Researcher: The target is a lysozyme from Comamonadaceae, with this sequence: METYRIAIAALALSATGLVYIAQREGYSEQAYPDPVHGAKVATAGFGTTGADIKMGSTLPPVRALVRLRADASEKELALKRCMGEVALFPREWDAFVGLAYNTGSTPVCLNNERSGPSTIVRRLQAGDHKGACEAILLYDRAGPVNKPQDRCSHPDNRTCRGVWTDRLRLHAMCLGEPVQ

The starting design is a 68-residue minibinder: VTLEDDKRLSPDDAAFAEAVVDEFAAQLEAGTFKIEPPGERSRFAGLPLEEFHERMIPDMRAYLARDR

Where does it sit?

Modeller: Against the target's helices around Val19 and Val62, and its loops around Tyr27 and Thr58. The site combines nonpolar patches with charged residues such as Arg63 and Arg69. All structures and effects on binding here come from prediction, so they are plausible estimates rather than measurements. Each candidate is compared with the parent, the best design so far.

Researcher: What do Val20Lys and Phe44Tyr do to the binder?

Modeller: The calculation strongly disfavors them. Val20, in the first helix, rests against the target's Ala15, Leu18 and Leu65, while loop residue Phe44 meets target Tyr27. The candidate cannot be placed reliably. Burying lysine's charge in a nonpolar patch is the likelier problem, though the edits are not separated.

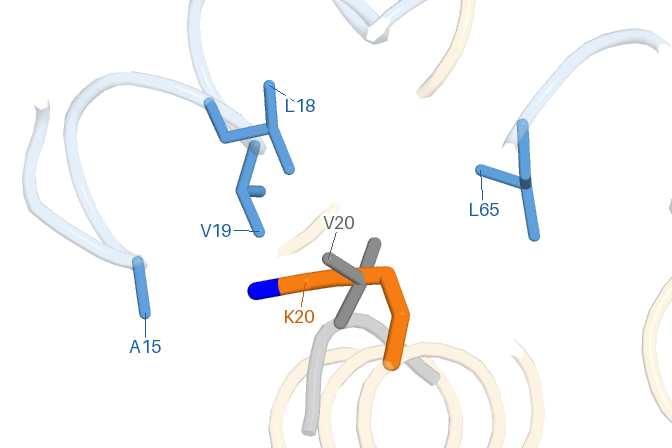
Val20Lys beside target Ala15, Leu18, Val19 and Leu65, with the old side chain gray, the new orange and target residues blue. Dashes in these pictures mark polar contacts in a single prediction; only those that persist from model to model count as bonds in the text.

Researcher: And Leu9Glu, in the opening loop?

Modeller: That is expected to give a weaker binder. Leucine lies against target Arg63; glutamate forms a salt bridge with it and touches target Val62, but binder Thr2 loses its hydrogen bond to target Thr58. Pairing charges apparently does not make up for leucine's nonpolar packing.

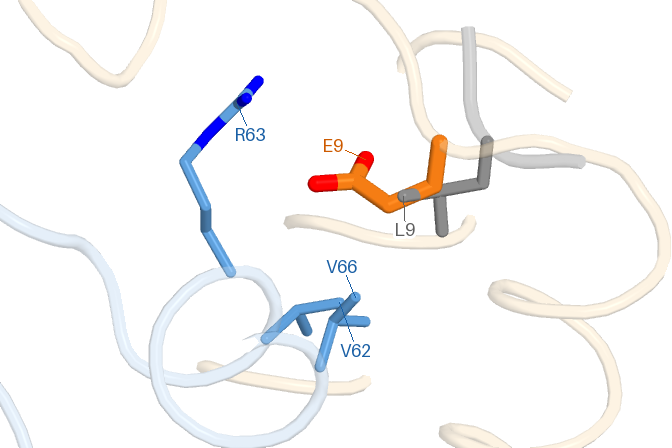
Leu9Glu with target Val62, Arg63 and Val66.

Researcher: What about Asp59Gly, in the second helix?

Modeller: It is computed to be neutral, so the parent stays. Aspartate only grazes target Pro61, and glycine makes no lasting contact, suggesting there is little to lose.

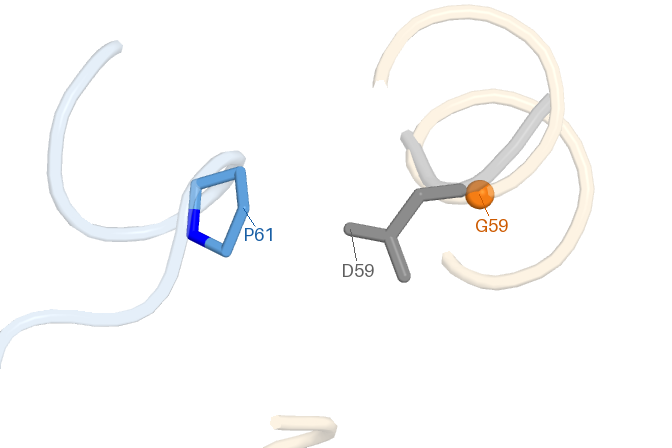
Asp59Gly near target Pro61.

Researcher: How do Leu9Lys and Leu64Phe fare together?

Modeller: They are computed to be highly unfavorable. The parent's Leu9 meets target Arg63, and its Leu64, in the second helix, meets target Val62. The candidate has no dependable binding arrangement. Lysine may repel the arginine, or phenylalanine may crowd the valine.

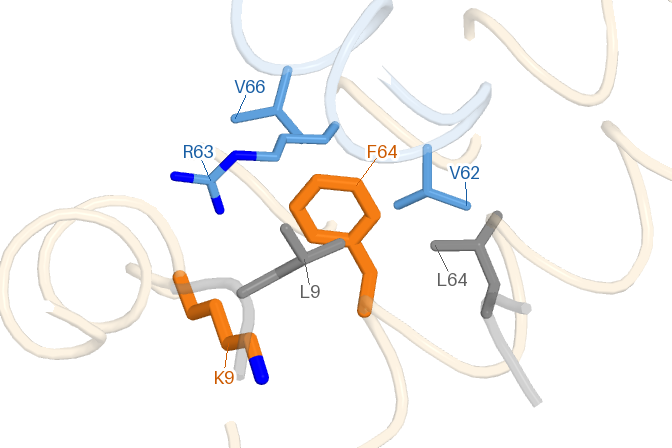
Leu9Lys and Leu64Phe with target Val62, Arg63 and Val66.

Researcher: And Phe33Leu with Pro38Arg, in the loop between the helices?

Modeller: This candidate is favored by the calculation and becomes the parent. Leu33 keeps phenylalanine's contact with target Gln23. Where proline merely brushes target Tyr27, Arg38 lies against the target's Gly26, Tyr27 and Tyr32 and hydrogen-bonds to the Glu25 backbone. Its own backbone bonds to target Tyr27 and Ser28. Proline lacks a backbone amide hydrogen to donate, so replacing it plausibly helps the loops pair, though neither edit appears alone.

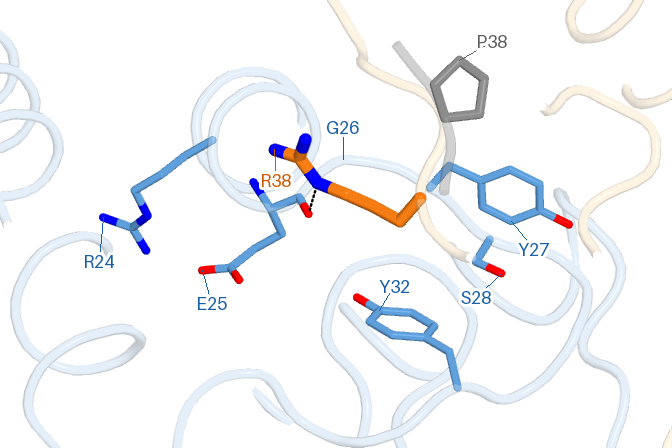
Pro38Arg, with the old binder overlaid on the new pose, near target Glu25, Gly26, Tyr27, Ser28 and Tyr32.

Researcher: What does Leu64Val do?

Modeller: The calculation disfavors it. Both side chains touch target Val62, while binder Phe16 loses contact with target Ala15. Valine is shorter and less suited to helices, so it may hold this end less snugly.

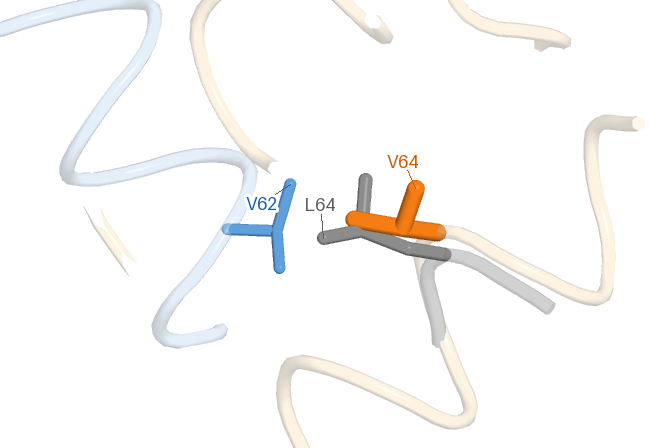
Leu64Val beside target Val62.

Researcher: And Met60Gln, one helical turn earlier?

Modeller: Weaker binding is expected. Glutamine retains methionine's contacts with target Pro61 and Val62, but its polar amide probably suits these nonpolar neighbors poorly. Binder Lys34 also comes near target Arg169, a like charge.

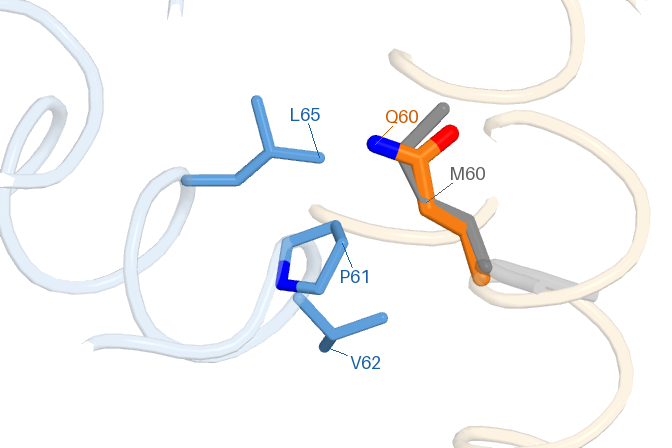
Met60Gln with target Pro61, Val62 and Leu65.

Researcher: What about Lys7Tyr with Met60Lys?

Modeller: That pair is heavily disfavored by the calculation. In the opening loop, Lys7's backbone hydrogen bond to target Arg63 gives way to tyrosine packing. Lys60 loses target Pro61 and scarcely reaches Val62, and the binder shifts. Together with the glutamine result, this suggests that position 60 needs a nonpolar side chain, although Tyr7 may share the blame.

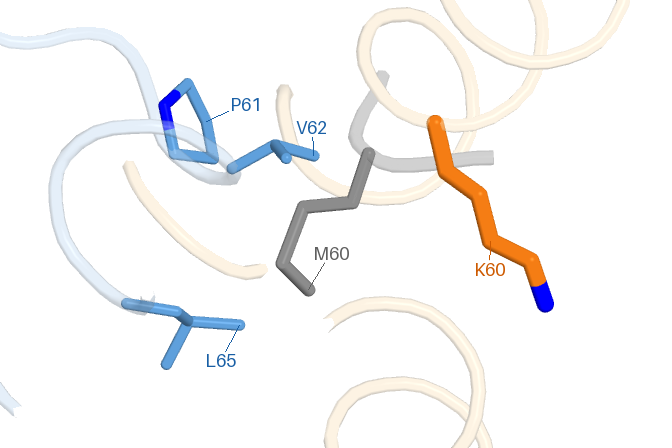
Met60Lys with target Pro61, Val62 and Leu65.

Researcher: How does Phe44Tyr do alongside Asp67His?

Modeller: The combination is computed to be favorable, and both edits carry forward. Tyr44 preserves the aromatic contact with target Tyr27. In the second helix, His67 lightly touches target Arg63, where aspartate has no consistent partner, and binder Tyr63 gains contact with target Pro60. The credit cannot be divided, but tyrosine's acceptance here points to Val20Lys as the trouble in the first candidate.

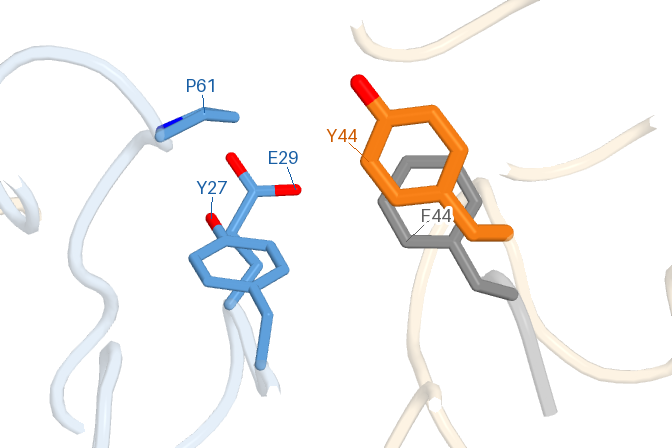
Phe44Tyr with target Tyr27, Glu29 and Pro61.

Researcher: And Pro37Asn, in the middle loop?

Modeller: This candidate is expected to be a stronger binder and is the new parent. Either residue only skims target Tyr27. Elsewhere, binder Leu3 gains contact with target Ser57, while the middle loop loses some packing. The contacts do not explain the gain.

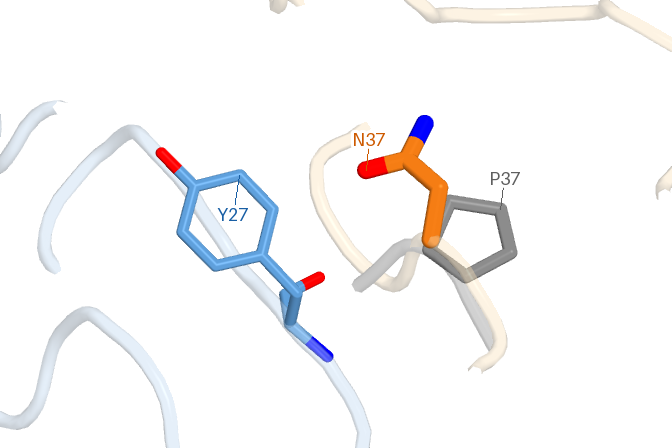
Pro37Asn near target Tyr27.

Researcher: What about Phe24Met, in the first helix?

Modeller: The calculation favors it, so it is kept. Phenylalanine presses against target Val19 and Leu65, whereas methionine hardly reaches Val19. Binder Lys34 gains contact with target Gln23. A flexible side chain might let its neighbors settle, but the contacts offer no clear reason.

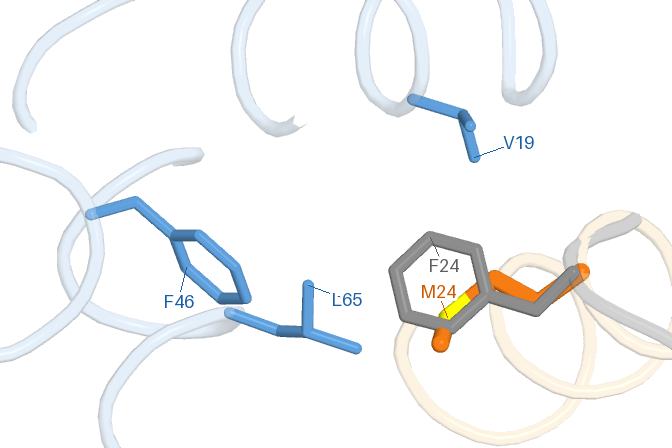
Phe24Met with target Val19, Phe46 and Leu65.

Researcher: And Ile35Arg with Leu64Arg?

Modeller: Together they are computed to be unfavorable. Ile35, in the middle loop, covers target Ala22 and Gln23, and Leu64 covers target Val62; neither arginine holds a contact. Binder Glu36 also loses its backbone hydrogen bond to target Tyr27. Long, charged side chains seem poor substitutes for this packing.

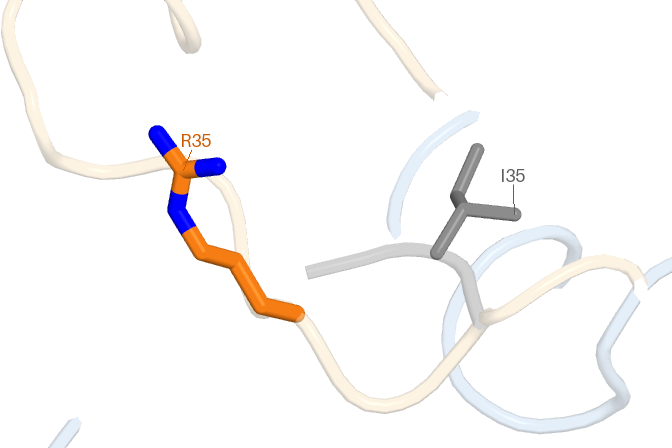
Ile35Arg, with the old binder overlaid on the new pose and no target residue near enough to draw.

Researcher: What happens with Asp12Gln and Ser42Ile?

Modeller: The expected result is a weaker binder. Asp12, in the first helix, forms a salt bridge with target Arg69 that neutral glutamine cannot keep. Loop position 42 trades faint contacts with target Glu29 and Gln30 for faint ones with Gly26 and Tyr27. The lost charge pair is the likelier cause, though it is not isolated.

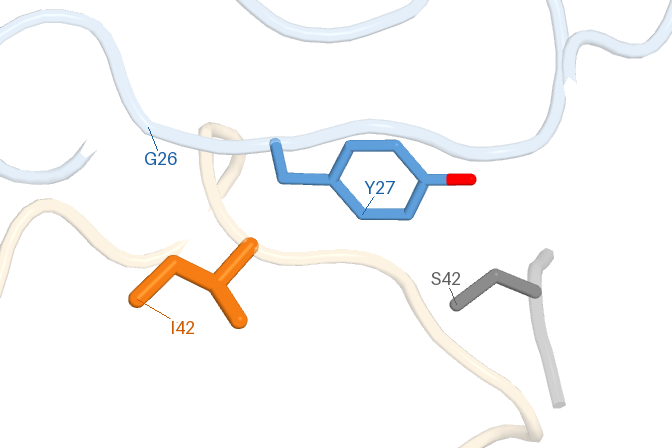
Ser42Ile near target Gly26 and Tyr27, with the old binder overlaid on the new pose.

Researcher: And Glu4Asp with Arg8Glu, in the opening loop?

Modeller: The calculation is essentially indifferent, and the parent stays. Asp4 keeps glutamate's salt bridge to target Arg67, its contacts with target Arg63 and its proximity to the like-charged target Asp52. Position 8 only grazes Arg63 with either charge, which may be why the reversal is tolerated.

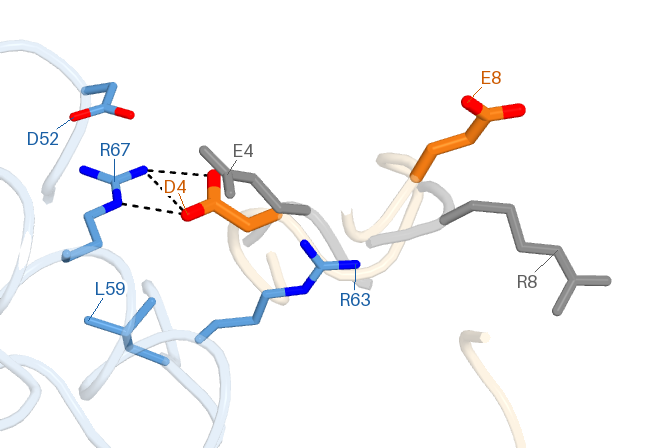
Glu4Asp and Arg8Glu with target Asp52, Leu59, Arg63 and Arg67.

Researcher: What about Val1Phe with Leu3Met?

Modeller: Predicted binding is about the same, so neither is kept. Val1 makes backbone hydrogen bonds with target Gly56 and Thr58; Leu3 also bonds to Thr58 and nestles against target Ile53, Ser57 and Leu59. Neither replacement stays in contact, and binder Thr2 and Glu4 lose interactions too. The contacts do not explain why this costs so little; perhaps the tip contributes less than it appears to.

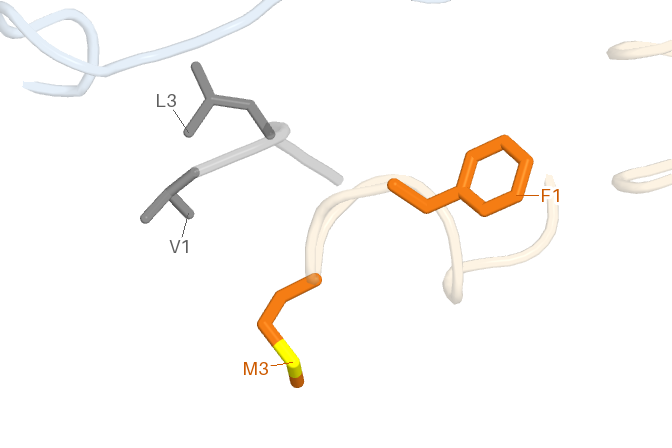
Val1Phe and Leu3Met, with the old binder overlaid on the new pose and no target residue near enough to draw.

Researcher: Which design comes out best overall?

Modeller: The one carrying Phe24Met, Phe33Leu, Pro37Asn, Pro38Arg, Phe44Tyr and Asp67His. It is expected to be a far stronger binder than the start, and its interface is predicted with confidence. Its sequence is: VTLEDDKRLSPDDAAFAEAVVDEMAAQLEAGTLKIENRGERSRYAGLPLEEFHERMIPDMRAYLARHR

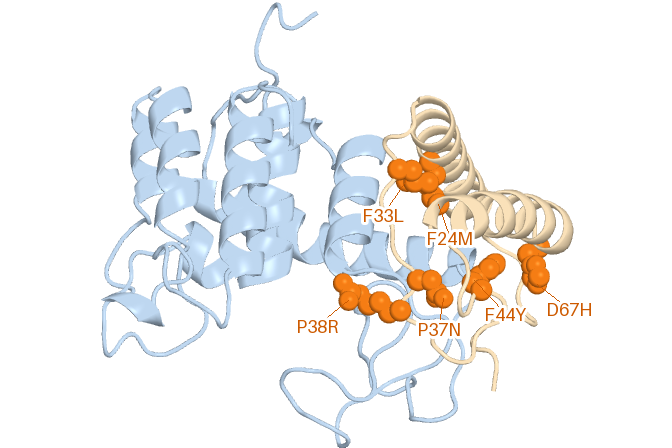
The whole final complex, with the target pale blue, the binder pale orange and side chains that differ from the start as orange spheres.

Researcher: So what does this target want from a binder?

Modeller: The predictions favor nonpolar side chains against its helices: binder Phe16 and Val20 on target Leu18 and Leu65, and binder Leu9, Met60, Tyr63 and Leu64 around target Val62. Beside these, the binder's acidic Asp12 and Asp13 pair with target Arg69. At binder position 24, methionine is preferred to phenylalanine despite touching less.

In the middle loop, they favor Ile35 against target Ala22 and Gln23, an aromatic ring at 44 against target Tyr27, and asparagine and arginine in place of the prolines at 37 and 38, with the backbones of binder Glu36 and Arg38 bonding to that same tyrosine.

They argue against charged or polar replacements at binder positions 9, 20, 35, 60 and 64, shortening Leu64, and removing Asp12's charge. That evidence is firmest at 9, 60 and 64, where single edits isolate an effect.